The target was a FaeA/PapI family transcriptional regulator from Enterobacterales.

Target sequence: MEGCNKGKQDNYSVIIDVIKYKFYCGEQWVSTRQIADAANMTIYQARQYLMSLSDAGVVIRAGGGKGGKVRWSLNY

Starting nanobody, numbered sequentially along the chain: QVQLVESGGGLVQAGGSLRLSCAASGYTISNYDMGWFRQAPGKEREGVAAMNSDGSLALYADSVKGRFTISRDKGKNTVYLQMDSLKPEDTATYYCAALPSTTYSPDPSHWGQGTQVTVSS

Predicted structure:
Amino acid sequence: MEGCNKGKQDNYSVIIDVIKYKFYCGEQWVSTRQIADAANMTIYQARQYLMSLSDAGVVIRAGGGKGGKVRWSLNY
Amino acid sequence: QVQLVESGGGLVQAGGSLRLSCAASGYTISNYDMGWFRQAPGKEREGVAAMNSDGSLALYADSVKGRFTISRDKGKNTVYLQMDSLKPEDTATYYCAALPSTTYSPDPSHWGQGTQVTVSS
Repeated sequence: MEGCNKGKQDNYSVIIDVIKYKFYCGEQWVSTRQIADAANMTIYQARQYLMSLSDAGVVIRAGGGKGGKVRWSLNY
Repeated sequence: QVQLVESGGGLVQAGGSLRLSCAASGYTISNYDMGWFRQAPGKEREGVAAMNSDGSLALYADSVKGRFTISRDKGKNTVYLQMDSLKPEDTATYYCAALPSTTYSPDPSHWGQGTQVTVSS
């Protein structure tokens, strides 16, 4: 039922597709910057969607400790 | 019965171009995300390009970015891979595949038979 408005791909599904396609191309972990660039959104927008997806268990967040970059993967 | 048939492979000199086609039958590609993969002898199959169902998003492996272009023609139920500036490292069997639409099943659902691309120096 949700997603019936497929004329414009919503930002959640774009982010999921970016991570999925990067995975097929050999990148298991994808940075917030890579996702934002590929999805044509700001880093702040991407982070907001990714945090929501993480809360929903759709993505896994890694890194982000002492100076480390936050990286994302799908929760397969 | 769903089938994907790749064509357009061949032997080409480095720097040359090829256009691969993937014709689908038994279903409509407009309902599926589609990808191109390749496998060289002794190596694992790797994704080189993917495109979502409406064509609004396409991504590429870093090794082919700027040289390869995925596209689709919904009227012909066909997906293409335009390969420019080919290198010997691009030598492989190329496959098209229908990609799963969900996050919990990463394996492609339908594969073609493959078409050979050989790039000579």

All structures were computed, and the effect of each replacement was judged from a model's assessment of the interface, not from measurement.

## Trial 1: Met51 and Pro100

M51Y/P100I made the nanobody far less likely to bind, by the model. Met51 in CDR2 had only grazed the target's Tyr21, while Pro100 in CDR3 had made a backbone hydrogen bond with the target's Lys20. The variant had no reliable pose, so neither the added aromatic bulk nor the loss of proline's constraint could be singled out. The starting sequence remained the working design.

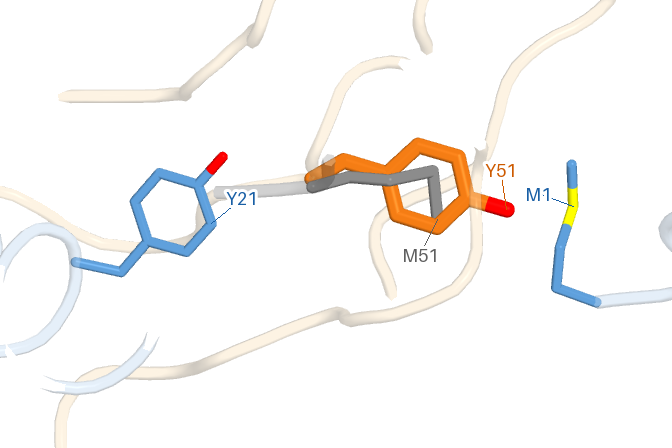
M51Y near the target's Met1 and Tyr21, with the old side chain in gray, the new one in orange and target residues in blue. In every panel, a dashed line is a polar contact in that particular model; some don't hold up in repeat predictions, and the text doesn't count them.

## Trial 2: Asp54 and Pro100

D54S/P100L was expected to reduce affinity and was not kept. In CDR2, Ser54 gave up the faint contact between Asp54 and the target's Gly7. Leu100 only brushed the target's Lys20, without the backbone hydrogen bond, and the nanobody's Asn52 lost its hydrogen bond to Gln9. These polar losses offered a plausible explanation.

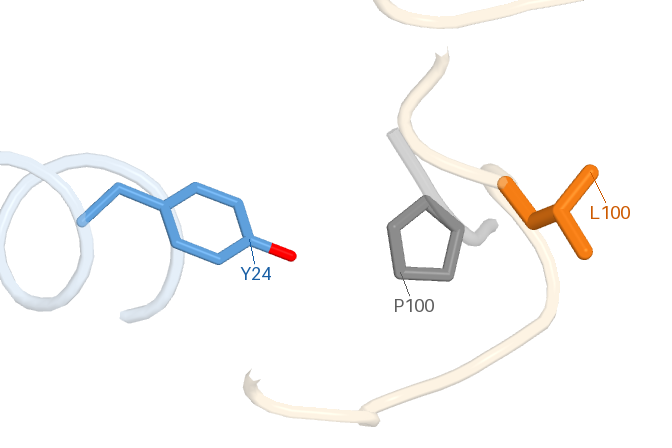
P100L with the target's Tyr24.

## Trial 3: Asp33 and Leu59

With D33I/L59I, predicted affinity fell sharply, and the pair was discarded. Asp33 in CDR1, although close to the like charge of the target's Asp17, had formed a salt bridge with Lys20 and had both hydrogen-bonded to and rested against Tyr21. Leu59 in CDR2 had covered the target's Val18 and Tyr21. No dependable pose emerged, but isoleucine could not supply aspartate's polar bonds, and its branching may have fitted poorly at position 59.

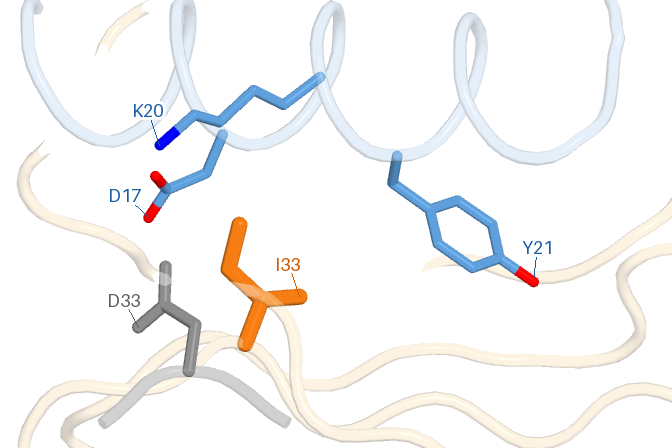
D33I with the target's Asp17, Lys20 and Tyr21.

## Trial 4: Asp33 and Ser101

D33W/S101E was much less likely to bind, by the model, and was also dropped. Tryptophan removed the charge that had paired with the target's Lys20. Glutamate added one in CDR3, where Ser101 had lightly touched that lysine, yet the complex could not be placed with confidence. A nearby acid apparently did not compensate, though it may have done harm of its own.

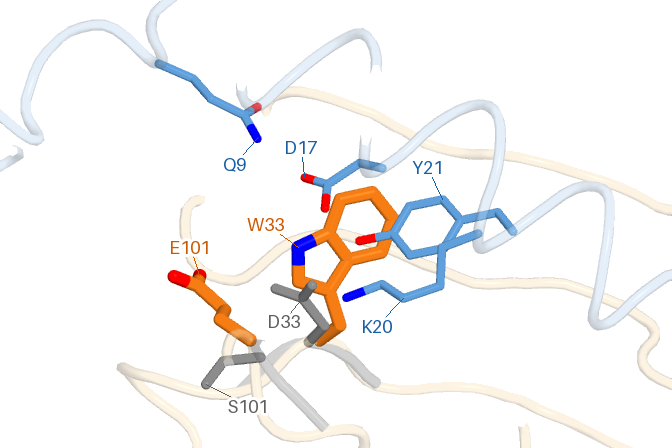
D33W/S101E laid onto the earlier design's pose, with the target's Gln9, Asp17, Lys20 and Tyr21.

## Trial 5: Thr103 and Tyr104

T103Y/Y104R was expected to enhance affinity and became the working design. Thr103 in CDR3 had rested on the target's Leu74, whereas the larger Tyr103 covered Val58 as well. Tyr104 had made no consistent contact, and Arg104 just reached the target's Asn75 and Tyr76. An aromatic ring spanning aliphatic side chains was an attractive explanation, but its effect was not separated from the arginine's.

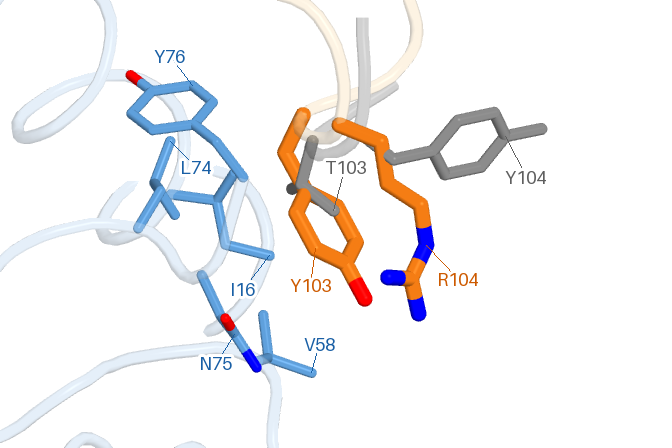
T103Y/Y104R with the target's Ile16, Val58, Leu74, Asn75 and Tyr76.

## Trial 6: Leu99 and Pro100

A large reduction in affinity was predicted for L99V/P100I, which was set aside. Leu99 in CDR3 had bridged the target's helical Tyr21 and Tyr24, but the shorter valine reached only Tyr24. Ile100 lost the backbone hydrogen bond to Lys20. Both replacements therefore seemed to loosen the loop's hold on the same helix.

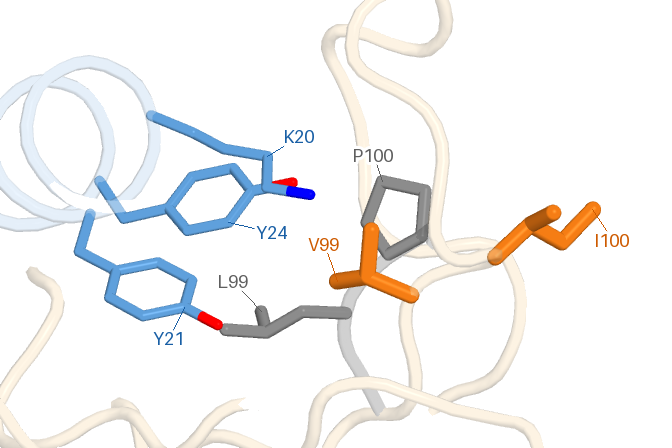
L99V/P100I with the target's Lys20, Tyr21 and Tyr24.

## Trial 7: Ser105 and Pro106

The model judged S105T/P106N far less likely to bind, and the working design stood. In CDR3, Asn106 preserved proline's contacts with the target's Phe23 and Tyr76 and its backbone hydrogen bond to Tyr24. Thr105 merely exchanged a faint contact with Tyr76 for one with Tyr24. Elsewhere, the nanobody's Asn52 lost its backbone hydrogen bond to Tyr21 and Pro108 came away from Tyr24, suggesting a shift extending beyond the replaced residues.

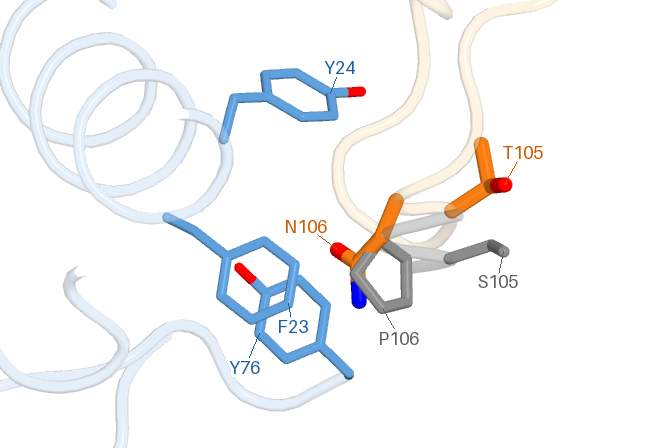
S105T/P106N with the target's Phe23, Tyr24 and Tyr76.

## Trial 8: Leu57 and Pro108

L57V/P108S was expected to reduce affinity greatly and went no further. Leu57 in CDR2 had lain against the target's Val18 and Tyr21, and Pro108 in CDR3 against Tyr24. The variant gave no trustworthy pose. Shortening the leucine and exchanging a proline ring for a small polar side chain may have stripped nonpolar cover from both tyrosines.

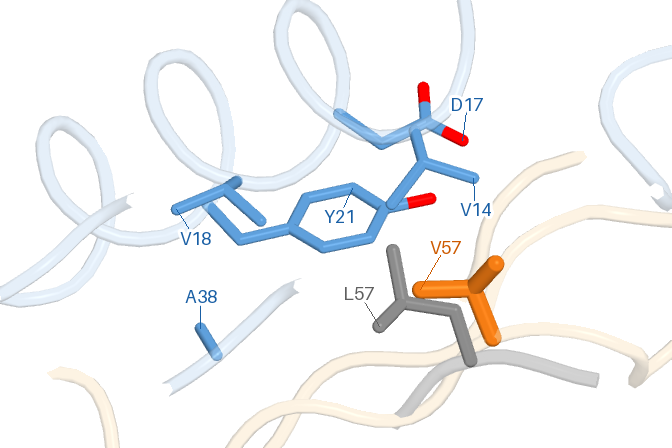
L57V with the target's Val14, Asp17, Val18, Tyr21 and Ala38.

## Trial 9: Asp54 and Pro106

D54L/P106K made binding more likely, by the model, and was carried forward. Asp54 had lacked a steady partner, while Leu54 settled against Gln9 in a target loop. Lys106 retained the contacts with the target's Phe23 and Tyr76 and the backbone hydrogen bond to Tyr24, presumably laying its methylene chain along the rings. The added contact was leucine's, but either replacement could have contributed.

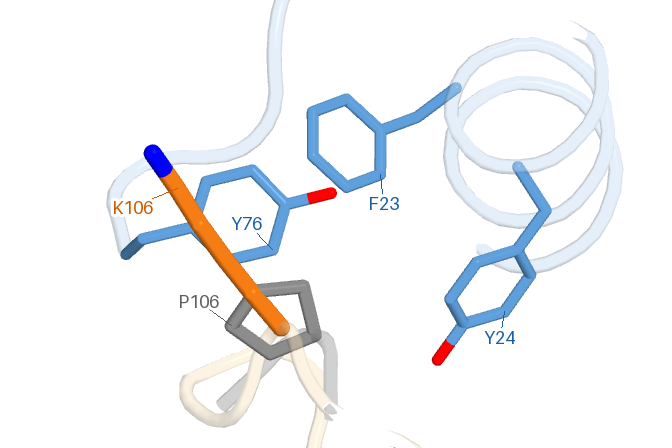
P106K with the target's Phe23, Tyr24 and Tyr76.

## Trial 10: Leu99 and Lys106

For L99F/K106P, the expected affinity dropped steeply, so neither replacement was retained. Phe99 met the target's Tyr24 but not Tyr21, and the neighbouring Pro100 lost its backbone hydrogen bond to Lys20. The restored Pro106 had the same partners as lysine. Both the smaller valine and the larger phenylalanine had failed to span the tyrosines, suggesting that leucine's shape mattered at position 99.

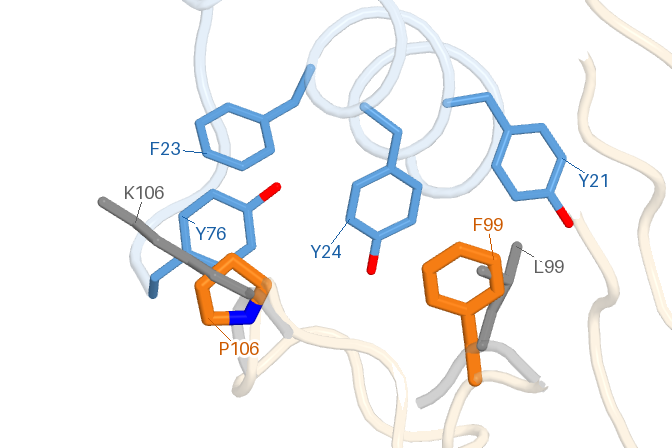
L99F/K106P with the target's Tyr21, Phe23, Tyr24 and Tyr76.

## Trial 11: Leu57 and Pro100

L57E/P100W left the nanobody much less likely to bind, by the model, and was rejected. In the working design, Leu57 lay on the target's Asp17 and Tyr21, so a glutamate there risked repulsion from Asp17. Tryptophan put a bulky ring where compact Pro100 had bonded to the target's Lys20 through the backbone. Without a credible pose, repulsion and crowding remained conjectures.

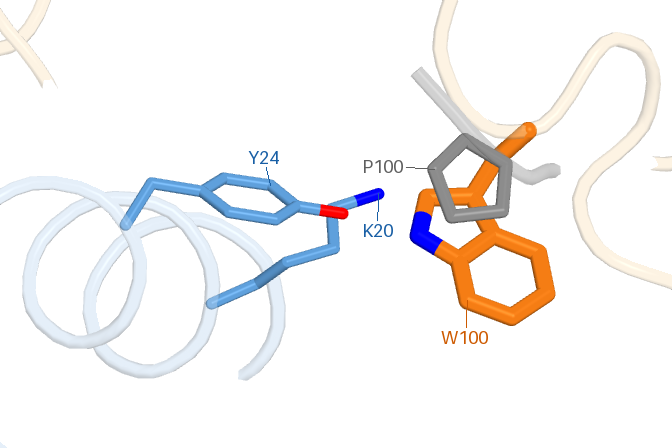
P100W laid onto the earlier design's pose, with the target's Lys20 and Tyr24.

## Trial 12: Leu57 and Pro108

L57P/P108T was predicted to weaken affinity severely and was not adopted. Again no pose was reliable. Proline lacked leucine's reach toward the target's Tyr21 and could have distorted CDR2, while threonine removed the ring that had rested on Tyr24. As in trial 8, the costs at these positions could not be separated.

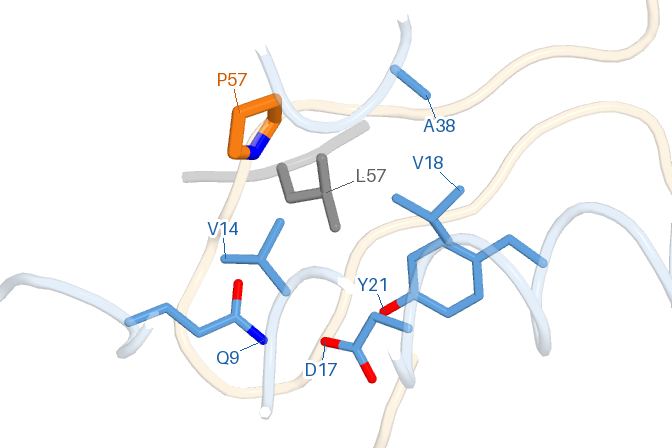
L57P laid onto the earlier design's pose, with the target's Gln9, Val14, Asp17, Val18, Tyr21 and Ala38.

## Trial 13: Thr102 and Ser105

Enhanced affinity was expected from T102D/S105Q, which became the working design. Neither threonine nor aspartate at CDR3 position 102 held a steady contact with the target, and Gln105 skimmed the target's Tyr24 and Tyr76 just as serine had. The contacts did not explain the gain.

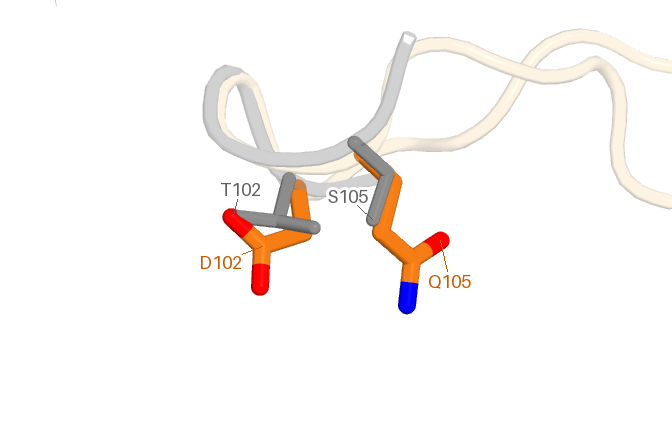
T102D/S105Q, with no target residue close enough to be drawn.

## Trial 14: Pro100 and Arg104

P100S/R104I was less likely to bind, by the model, and was left behind. Ser100 kept the backbone hydrogen bond to the target's Lys20, while Ile104 grazed Tyr76 but no longer reached Asn75. These small differences accounted for little. Proline may have helped by stiffening the loop, or arginine may have better suited the edge of the interface.

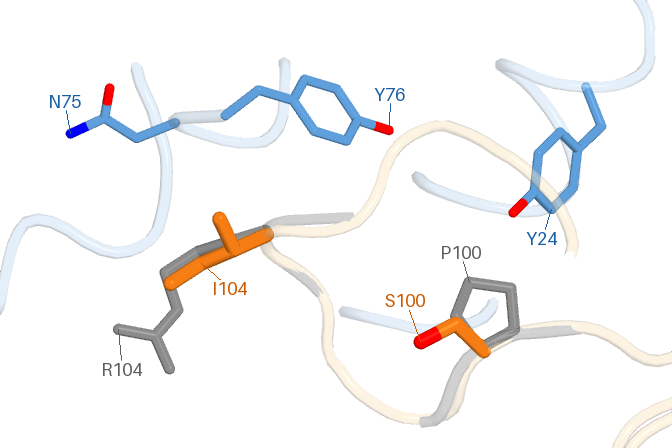
P100S/R104I with the target's Tyr24, Asn75 and Tyr76.

## Trial 15: Leu59 and Gln105

L59G/Q105R lowered the expected affinity, leaving the working design unchanged. Lacking a side chain, Gly59 traded leucine's close fit on the target's Val18 and Tyr21 for glancing contacts with Tyr21 and Cys25. Arg105 touched the target as lightly as glutamine had, so the lost hydrophobic cover seemed the likelier cause.

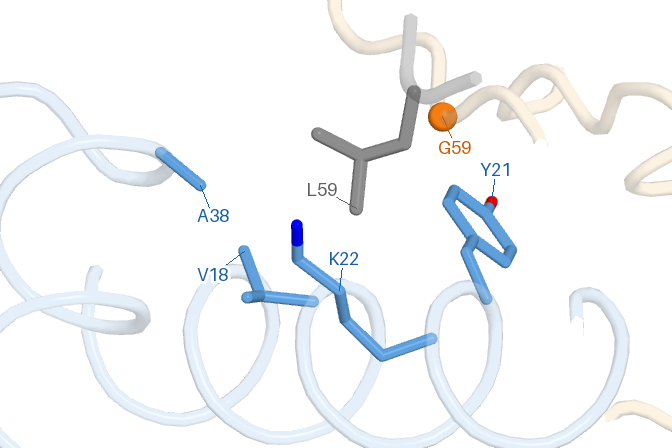
L59G with the target's Val18, Tyr21, Lys22 and Ala38.

## Trial 16: Ala50 and Leu54

By the model, A50V/L54P made binding less likely, and it was not kept. Val50 in CDR2 still met the target's Tyr21. The nanobody's Asn52 gained contact with that ring while Leu99 lost it, hinting that the extra bulk rearranged the packing. Pro54 also left the target's Gln9 and only brushed Gly7.

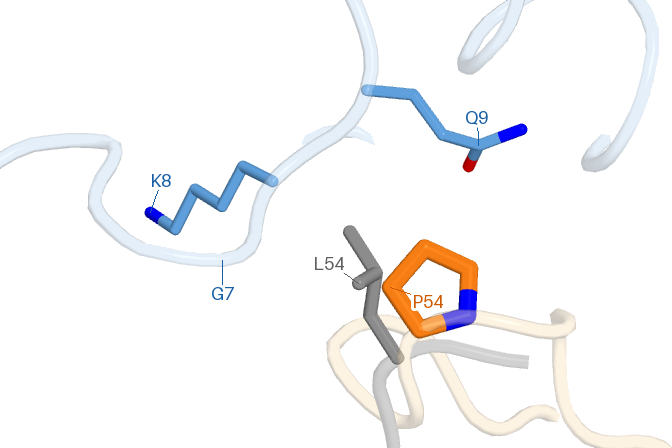
L54P with the target's Gly7, Lys8 and Gln9.

## Trial 17: Ala50 and Leu59

A50G/L59T was expected to reduce affinity substantially and was discarded. Without alanine's methyl group, Gly50 scarcely met the target's Tyr21. Thr59 kept Tyr21 but exchanged Val18 for Lys22. New contacts of the nanobody's Leu57 with Val14 and Tyr103 with Ile16 apparently could not make up for the thinner nonpolar packing around Val18 and Tyr21.

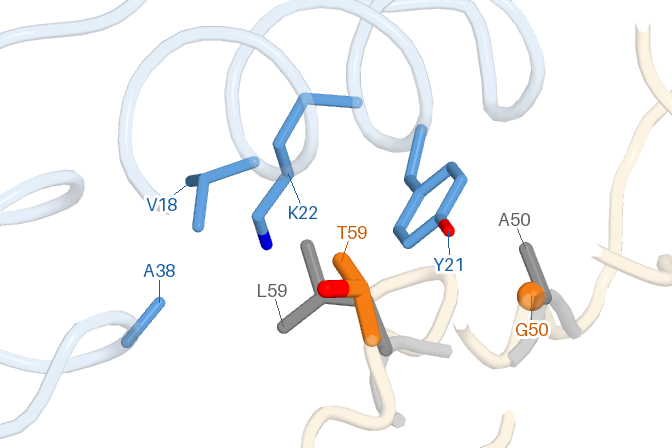
A50G/L59T with the target's Val18, Tyr21, Lys22 and Ala38.

## Trial 18: Leu54 and Lys106

L54S/K106P was predicted to reduce affinity, and the working design was retained. Ser54 lost leucine's contact with the target's Gln9, while Pro106 reproduced lysine's contacts. This fitted a useful role for Leu54, although a contribution from Lys106 could not be excluded.

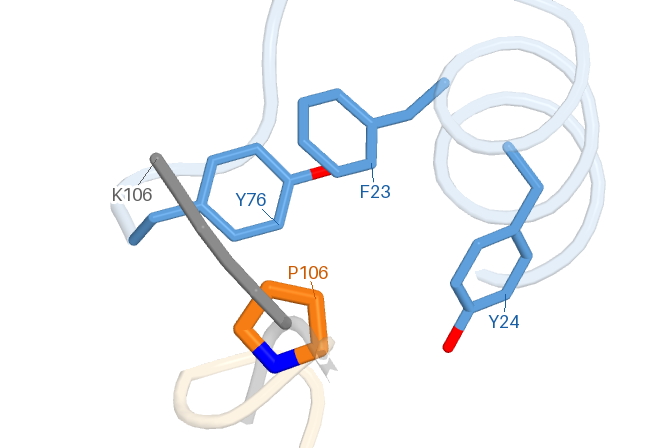
K106P with the target's Phe23, Tyr24 and Tyr76.

## The resulting design

The best design came from trial 13 and carried D54L/T102D/T103Y/Y104R/S105Q/P106K. By the model, it was far more likely to bind than the starting nanobody, and its interface was predicted with confidence.

Final sequence: QVQLVESGGGLVQAGGSLRLSCAASGYTISNYDMGWFRQAPGKEREGVAAMNSLGSLALYADSVKGRFTISRDKGKNTVYLQMDSLKPEDTATYYCAALPSDYRQKDPSHWGQGTQVTVSS

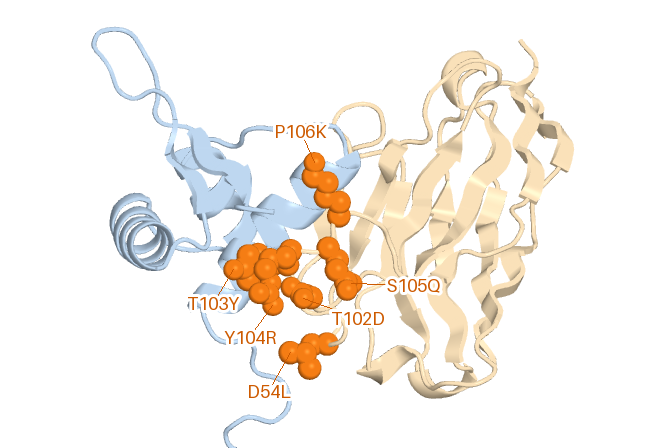
The whole final complex, with the target in pale blue, the nanobody in pale orange and the side chains that differ from the start as orange spheres.

## What the predictions favored

The predictions favored close nonpolar packing around the target's Tyr21 and Tyr24. Tyr21 was enclosed by the nanobody's small Ala50 and by Leu57, Leu59 and Leu99, with Leu59 also covering Val18. Tyr24 met Leu99, Pro108 and the framework's Phe37, and made backbone hydrogen bonds with Gly47 and Lys106. Polar anchors completed the core: acidic Asp33 for the target's Lys20 and Tyr21, Asn52 for Gln9 and Tyr21, and Pro100 for a backbone bond with Lys20.

Predicted gains came from around this core. The favored nanobody had a leucine at 54 against Gln9, an aromatic residue at 103 over Val58 and Leu74, and a lysine at 106 along Phe23 and Tyr76. It also had polar residues at 102, 104 and 105 that made little or no contact.

The predictions argued against removing the charge of Asp33, replacing Pro100 or Pro108, resizing Ala50, or giving the core leucines shorter, bulkier, differently branched or polar substitutes. Because every trial paired its replacements, these preferences were firmer as a pattern than for any single residue.